# Mutating a minibinder against a cupin type-1 domain-containing protein

Target, from an Acidobacteriota bacterium: MHISVSHVSGILTLLTVGVMAFAQGTNSEKAGATVQTSGSGGVKYYSKDDLAASFAKGGTLVTETNYKVMTAHRTESGNVEVHRSYTDVFYIVQGSTNIVTGGKVIGEKATNPDEPRGDSIEGGETRKLSAGDAIVISAGVPHWMKDVEGTLLYFVVKVKNP

Starting binder, 81 residues in three helices: SESRLDREIRALIEQVSNILHVLRHNDASPEMKILIKELEAIHGNLHAALKSTASDADRRAAFEEYERQLIATAAKVEALQ

The two are predicted to dock like this:
Amino acid sequence: MHISVSHVSGILTLLTVGVMAFAQGTNSEKAGATVQTSGSGGVKYYSKDDLAASFAKGGTLVTETNYKVMTAHRTESGNVEVHRSYTDVFYIVQGSTNIVTGGKVIGEKATNPDEPRGDSIEGGETRKLSAGDAIVISAGVPHWMKDVEGTLLYFVVKVKNP
Amino acid sequence: SESRLDREIRALIEQVSNILHVLRHNDASPEMKILIKELEAIHGNLHAALKSTASDADRRAAFEEYERQLIATAAKVEALQ
């Protein structure tokens, strides 16, 4: 059996949609990574129930060439992240966390050179983010969510820099 | 100038990035952490393929192998969610 490039690409697109929103959806299926939206004309609308379903496990709401909108659900600290091509916007819906920004990344690994990761940050600036807070982290600035309290729910918007 | 294969590789890199961006903002079971490492390896291999000076045929074969790996790993990710 052989699989053409177009067939494999189509299959992969469908699997990727299982983790992220795809073109048009008609409902919220089981919680987690995929939330379908209704809408047309360049508008994507999410009811509070759609968002609650998405926040249950975290997932993708929108993926476009130059930006993404995601929901995040975590109870544990994350790794250090650097996004060389994206500005991140976080808006905290529930819970709280410390966030360390800037500084020196310790244990840096960069299998994707645009997306280094690390174990910790030395120095930098620490802030506490709670429900209602937002932070904008410019491309190239390291960030690390640590000391997550309760269940942290937050929106993530990633904007691709030119 | 960028070839069609280069554009295909870049598109697949973006798909892996999209998956990792979601997974990295959420809690991960030990099993999911293993899959994240697999995705990271595929990601790095795709970047290497983009920079490779091998023949077009060899680069195409590598791309198709990594695409196959991504499909398999993505299916496992979906099954855990």
């Amino acid at each position: 059996m052989h699989i053409s490039v177009s067939h494999v690409s189509g299959i992969l697109t469908l699997l990727t949609v299982g983790v992220m929103a795809f073109a048009q959806g008609t409902n919220s299926e089981k919680a987690g990574a995929t939330v379908q939206t209704s809408g047309s004309g360049g508008v994507k609308y999410y009811s509070k129930d759609d968002l609650a379903a998405s926040f249950a496990k975290g997932g993708t709401l929108v993926t476009e060439t130059n930006y993404k909108v995601m929901t995040a659900h975590r109870t544990e600290s994350g790794n250090v992240e650097v996004h060389r091509s994206y500005t991140d916007v976080f808006y905290i819906v529930q819970g709280s966390t410390n966030i360390v920004t800037g500084g020196k990344v310790i244990g840096e690994k960069a299998t994707n050179p645009d997306e280094p990761r690390g174990d910790s940050i030395e120095g930098g600036e620490t802030r506490k983010l709670s429900a209602g807070d937002a932070i904008v982290i410019s491309a190239g600035v390291p960030h690390w969510m640590k000391d997550v309290e309760g269940t942290l729910l937050y929106f993530v918007v990633k904007v691709k820099n030119p | 100038s960028e070839s069609r294969l280069d554009r295909e590789i870049r598109a697949l890199i973006e798909q892996v990035s999209n998956i990792l961006h979601v997974l990295r903002h959420n809690d991960a079971s030990p099993e999911m952490k293993i899959l994240i490492k697999e995705l990271e390896a595929i990601h790095g291999n795709l970047h290497a393929a983009l920079k490779s000076t091998a023949s077009d045929a060899d680069r195409r074969a590598a791309f198709e192998e990594y695409e196959r790996q991504l499909i398999a790993t993505a299916a496992k990710v979906e099954a855990l969610q």

The site centers on target strands carrying M70, F90, Y154 and V156, bordered by the charged K68, E115 and K158. Binder helix 1 lies across this surface, and the following loop meets target residues H73 to E76. Binder helix 2 sits against the target's T111–P113 loop. All structures and binding effects here come from computation, not measurement.

## Variant 1: E40→Q and E67→M

In the predictions, E40→Q with E67→M appears to compromise binding relative to the starting design. On helix 2, E40 forms a salt bridge with target R117 and a backbone hydrogen bond to target T111, whereas Q40 only rests against R117. On helix 3, E67 has no steady partner, while M67 reaches target I3, V5 and V8 in a shifted pose. The lost polar contacts may outweigh the added hydrophobic ones, though neither mutation is tested alone. The starting design remains the current lead.

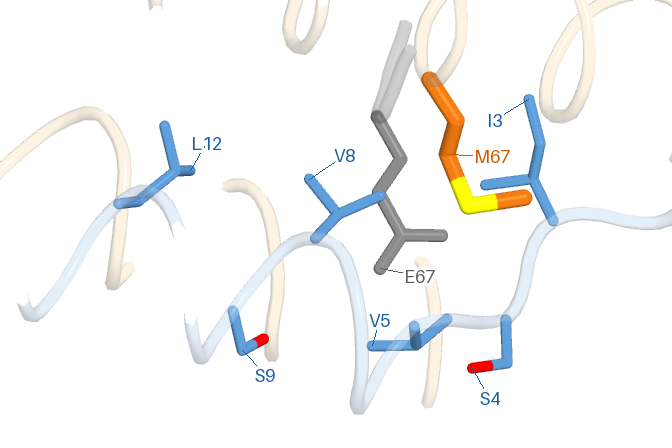
Binder E67→M near target I3, V5 and V8, with the old side chain gray, the new one orange and target residues blue. In every panel, a dashed line is a polar contact in that particular model; only those that persist from model to model count as bonds in the text.

## Variant 2: N18→D and H47→N

Predicted affinity increases following N18→D and H47→N. On helix 1, the hydrogen bond from N18 to target K68 becomes a salt bridge, adding charge attraction with almost no change in size. On helix 2, N47 keeps the histidine's contact with target P113 but gives up those with N112. The pose shifts, and binder Q81 gains a backbone hydrogen bond to target K57. The salt bridge is a plausible source of the gain, but the credit belongs to the pair. Both mutations carry forward.

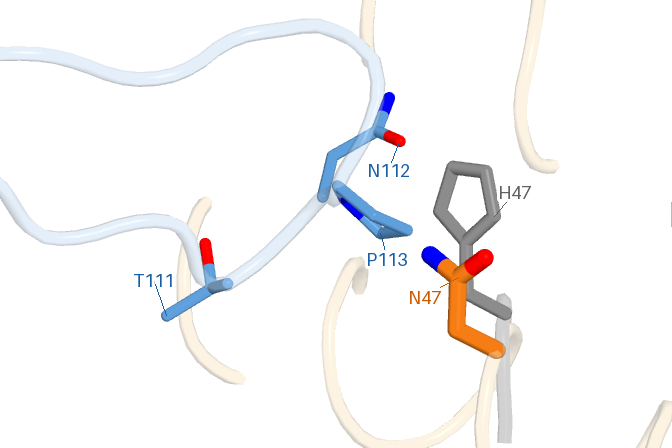
Binder H47→N beside target T111, N112 and P113.

## Variant 3: D27→Q and E67→Y

Modeling suggests that D27→Q with E67→Y greatly loosens binding. In the current lead, loop residue D27 pairs its backbone with target H73, lies against R74 and hydrogen-bonds to T75, while E67 only grazes target I3 and V8. The variant cannot be placed reliably on the target, so its contacts are unknown. Disruption of the loop's hydrogen bonds is one possible cause. Neither mutation is kept.

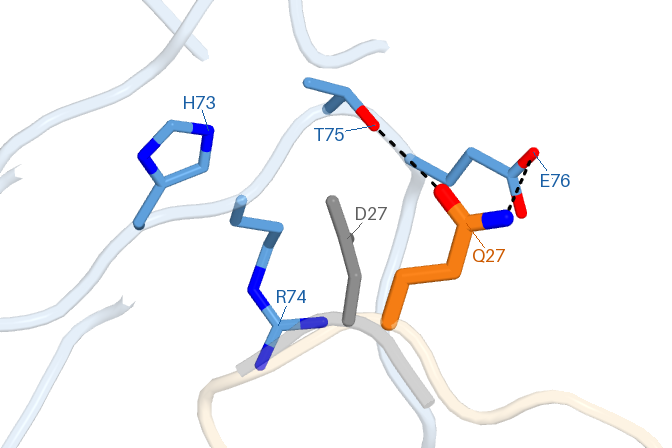
Binder D27→Q with target H73, R74, T75 and E76.

## Variant 4: R24→L and E64→K

For the variant with R24→L and E64→K, computed affinity declines. Leucine removes a positive charge from helix 1 near target R117, yet preserves both the packing there and the backbone hydrogen bond to target R74. On helix 3, K64 loses a marginal contact with target H2. The pose shifts, and binder E40 loses its hydrogen bond to target T111. Relieving repulsion would ordinarily help, so the local contacts explain this result poorly. The current lead stands.

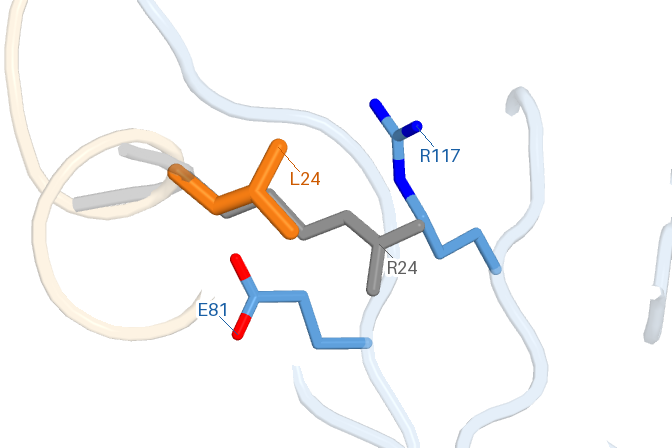
Binder R24→L near target E81 and R117.

## Variant 5: H21→Y

H21→Y is predicted to be unfavorable for binding. From helix 1, H21 hydrogen-bonds to target K68 and E115 and nestles among M70, Y86 and K158. Tyrosine loses both bonds and reaches target H83, V156 and D88, hydrogen-bonding to the last. As the pose shifts, binder H25 loses contact with target V156. The compact histidine ring, able to donate and accept hydrogen bonds, probably fits better between the oppositely charged partners. H21 stays.

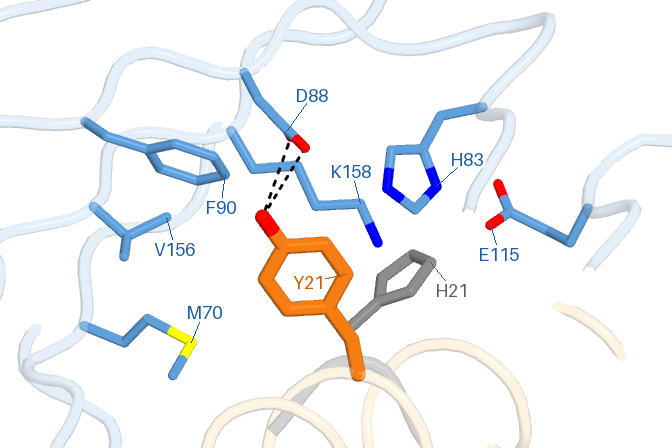
Binder H21→Y among target M70, H83, D88, E115 and K158.

## Variant 6: H43→A

In the model, H43→A appears to boost binding. In the current lead, H43 on helix 2 leans on target N112 without a hydrogen bond, and alanine only brushes T111 and N112. No new contact accounts for the gain. The ring may fit awkwardly against this loop, or cost more to strip of water than its packing repays. A43 joins the current lead.

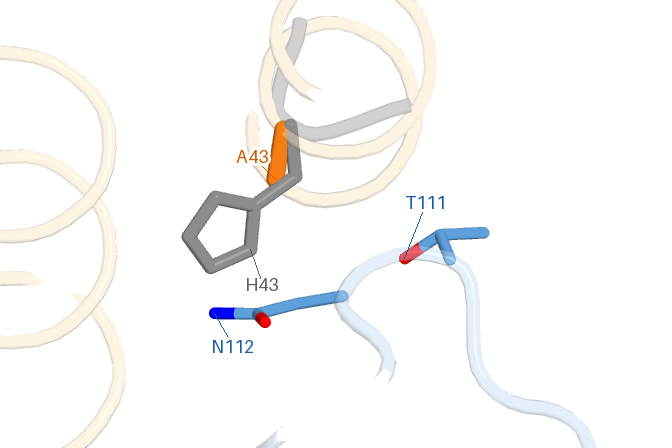
Binder H43→A facing target T111 and N112.

## Variant 7: I34→V and A43→Q

Following I34→V and A43→Q, expected affinity rises above that of the current lead. Q43 lies against target T111 and N112, hydrogen-bonding to T111 and to the N112 backbone. A flexible amide seems well suited to this polar loop. Binder I13 also gains contact with target N112, although binder E14 loses a salt bridge to target K160 and binder E40 loses its bond to T111. Position 34, on helix 2, has no steady target contact before or after, so Q43 is the likelier contributor, though it is not isolated. Both mutations carry forward.

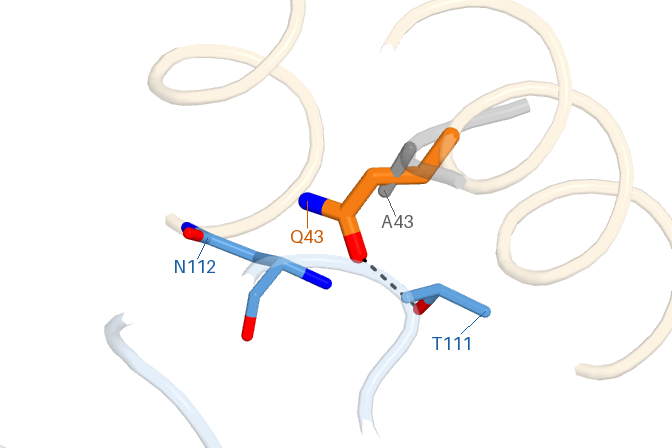
Binder A43→Q facing target T111 and N112.

## Variant 8: R4→Y and H25→Y

The modeled complex suggests that R4→Y with H25→Y loosens binding. Both sit on helix 1, where position 4 makes no lasting target contact in either form. H25 sits against target F90, Y154 and V156 and hydrogen-bonds to Y154. Y25 keeps V156 but trades the aromatic partners for target M70 and A72 and hydrogen bonds to D88 and K158. Binder H21 also loses contact with target Y86, hinting that the longer side chain disturbs its neighbor. The variant is set aside.

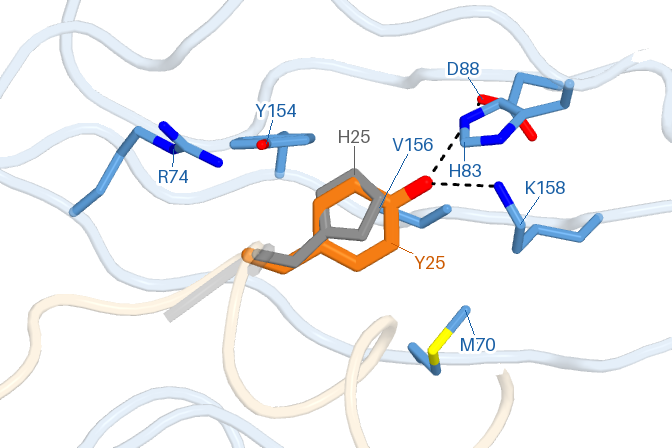
Binder H25→Y among target M70, D88, Y154, V156 and K158.

## Variant 9: H25→F and E67→Y

With H25→F and E67→Y, predicted affinity declines. Phenylalanine spreads across target M70, A72, Y154, V156 and K158, but loses F90 and cannot hydrogen-bond to Y154. Binder position 67 moves from target V8 to V19, and the shifted pose brings binder D27 near the like charge of target E76. As with tyrosine, broader packing may not replace histidine's particular hydrogen bond, though Y67 could share the blame. Neither mutation is kept.

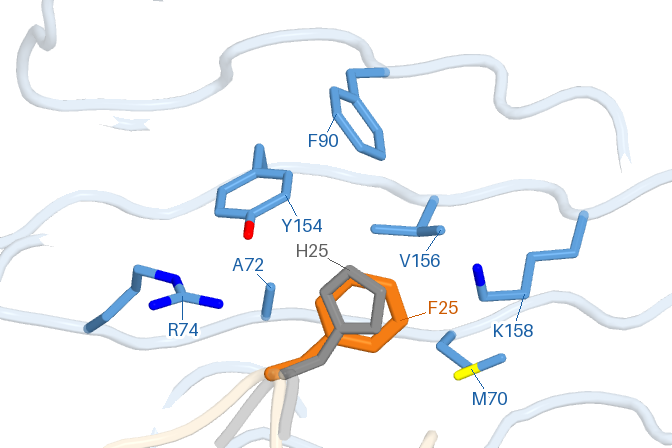
Binder H25→F among target M70, A72, F90, Y154 and V156.

## Variant 10: E67→Q and L70→M

Together, E67→Q and L70→M are computed to be roughly neutral for binding. Q67 touches target F22 in place of V8, and M70 loses the leucine's contact with target L12. These helix 3 contacts with the target's hydrophobic N-terminal region seem able to rearrange at little cost. The current lead is unchanged.

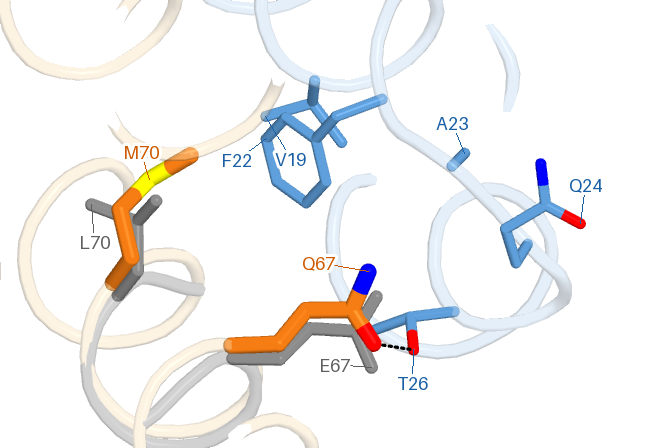
Binder E67→Q and L70→M near target V19, F22 and A23, with the old binder laid onto the new pose.

## Variant 11: I13→R and E67→S

In the predictions, I13→R with E67→S appears to weaken binding. On helix 1, R13 retains the isoleucine's contact with target N112 and adds P113, while the short S67 loses target V8. The pose shifts, bringing binder Q15 onto target L15 and parting binder H21 from target Y86. That disturbance may matter, but the contacts do not single out either mutation. Both are dropped.

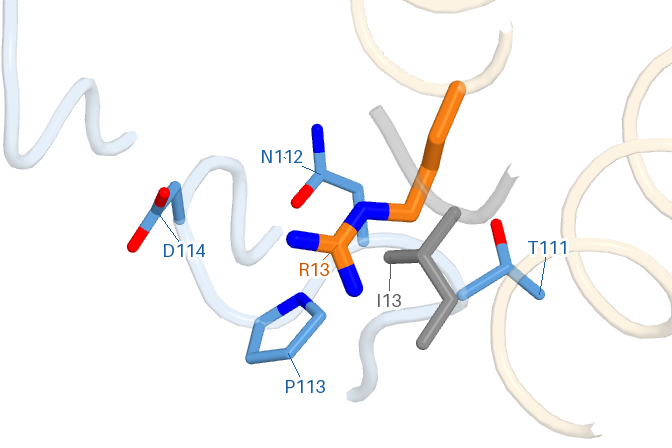
Binder I13→R beside target T111, N112, P113 and D114.

## Variant 12: H25→F and N47→Y

Modeled affinity decreases sharply following H25→F and N47→Y. F25 again packs broadly, this time retaining target F90, and again lacks the hydrogen bond to Y154. Y47 keeps target P113 and gains a hydrogen bond to N112. In the shifted pose, however, binder Q43 lets go of target T111 and binder I13 leaves N112. The bulky tyrosine may displace its neighbors from the loop, so that two parts of the interface suffer at once. The current lead stands.

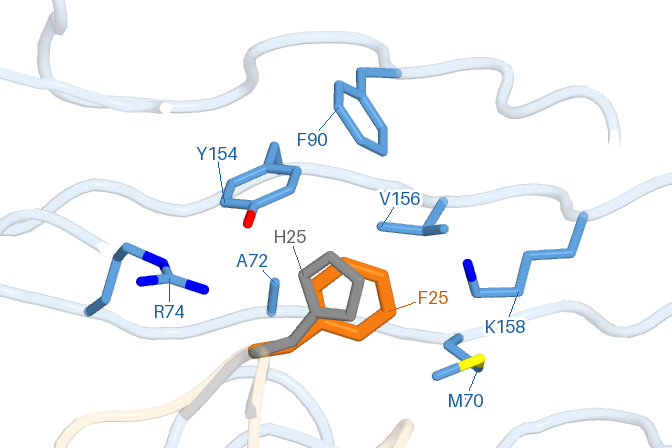
Binder H25→F with target M70, R74, F90, Y154 and K158.

## Variant 13: I19→Q and H21→D

The model suggests that I19→Q with H21→D loosens binding. On helix 1, Q19 gives up the isoleucine's packing against target T16 and only skims L12 and L15. D21 forms a salt bridge with target K68, but loses Y86 and places a negative charge beside E115, formerly a hydrogen-bond partner. An acid probably satisfies only one side of this mixed-charge site, although Q19 may also contribute. Neither mutation carries forward.

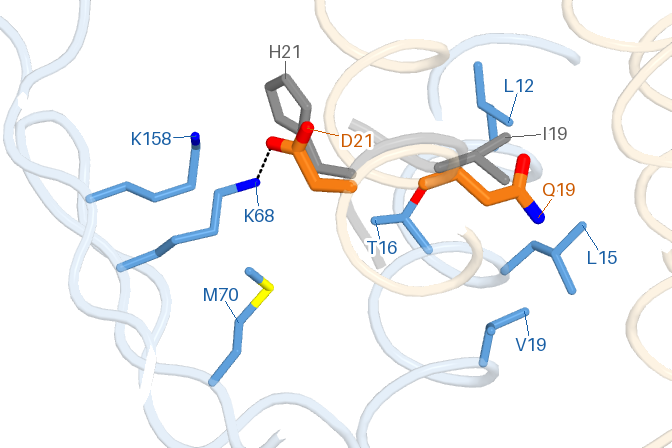
Binder H21→D and I19→Q near target L12, L15, T16, K68, M70 and K158.

## Variant 14: E40→D and N47→V

For E40→D with N47→V, predicted affinity holds about steady. D40 turns a glancing contact with target T111 into a hydrogen bond, and V47 rests on target P113 as asparagine does. Meanwhile, binder Q43 loses its bond to T111, and binder I13 and S17 lose their contacts with target N112. Gains and losses along this loop plausibly cancel. The current lead keeps E40 and N47.

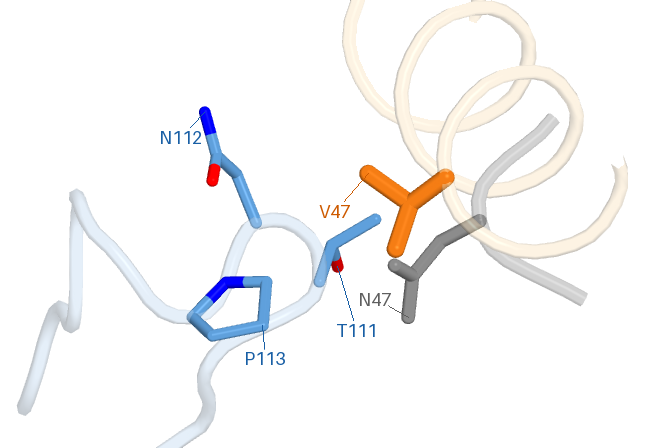
Binder N47→V beside target T111, N112 and P113.

## Variant 15: E8→G and D27→E

E8→G with D27→E is expected to be unfavorable for binding. E27 keeps the backbone pairing with target H73 and a hydrogen bond to T75, but loses the bond to the T75 backbone. Binder position 8 hardly meets the target either way, though glycine could destabilize helix 1. The pose shifts, and binder H21 loses its bonds to target K68 and E115 along with its Y86 contact. The longer acid may push the binder out of register, but the two effects cannot be separated. Both mutations are dropped.

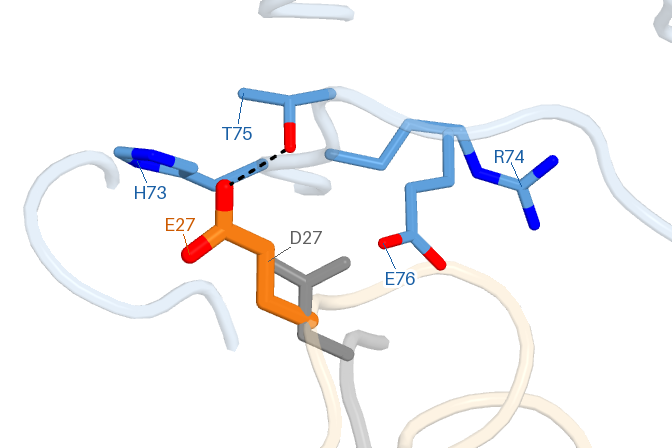
Binder D27→E with target H73, R74, T75 and E76.

## The final design: N18→D, I34→V, H43→Q and H47→N

Variant 7 is the best overall. It is predicted to bind far better than the starting design, and its interface is modeled with confidence.

Final binder: SESRLDREIRALIEQVSDILHVLRHNDASPEMKVLIKELEAIQGNLNAALKSTASDADRRAAFEEYERQLIATAAKVEALQ

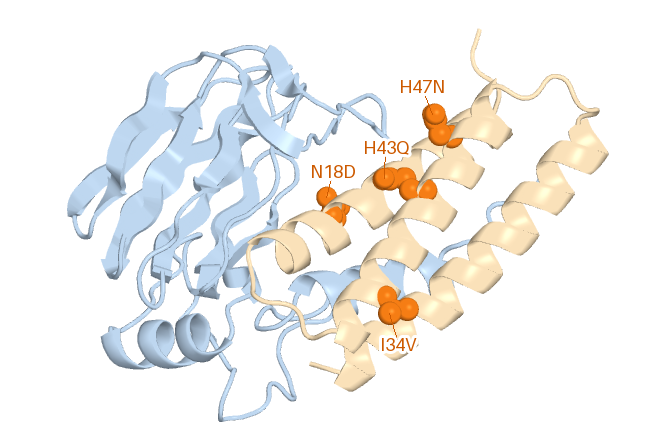
The final complex, with the target pale blue, the binder pale orange and side chains that differ from the start as orange spheres.

## What this target wants from a binder

The predictions favor two histidines on binder helix 1: H21 between target K68 and E115, and H25 against F90 and V156, hydrogen-bonded to Y154. They also favor a short acid at binder position 27, where the loop pairs with target H73 to T75. Every variant altering one of these three positions fares worse, although only H21 is tested alone.

Around that core, the models favor an acid at binder position 18, facing target K68, and modestly sized side chains along the target's T111–P113 loop. At binder position 43, alanine outperforms histidine, and a hydrogen-bonding glutamine, introduced with V34, does better still. At position 47, asparagine or valine can cover target P113.

The predictions argue against larger rings at binder positions 21 and 25, an acid beside target E115, a longer side chain at position 27 and possibly bulk at position 47. Helix 3 contacts target V5, V8, L12 and L15, but no variant with a more hydrophobic residue at binder position 67 improves on the lead it comes from. Added packing appears to be worth less here than keeping the central hydrogen bonds in place.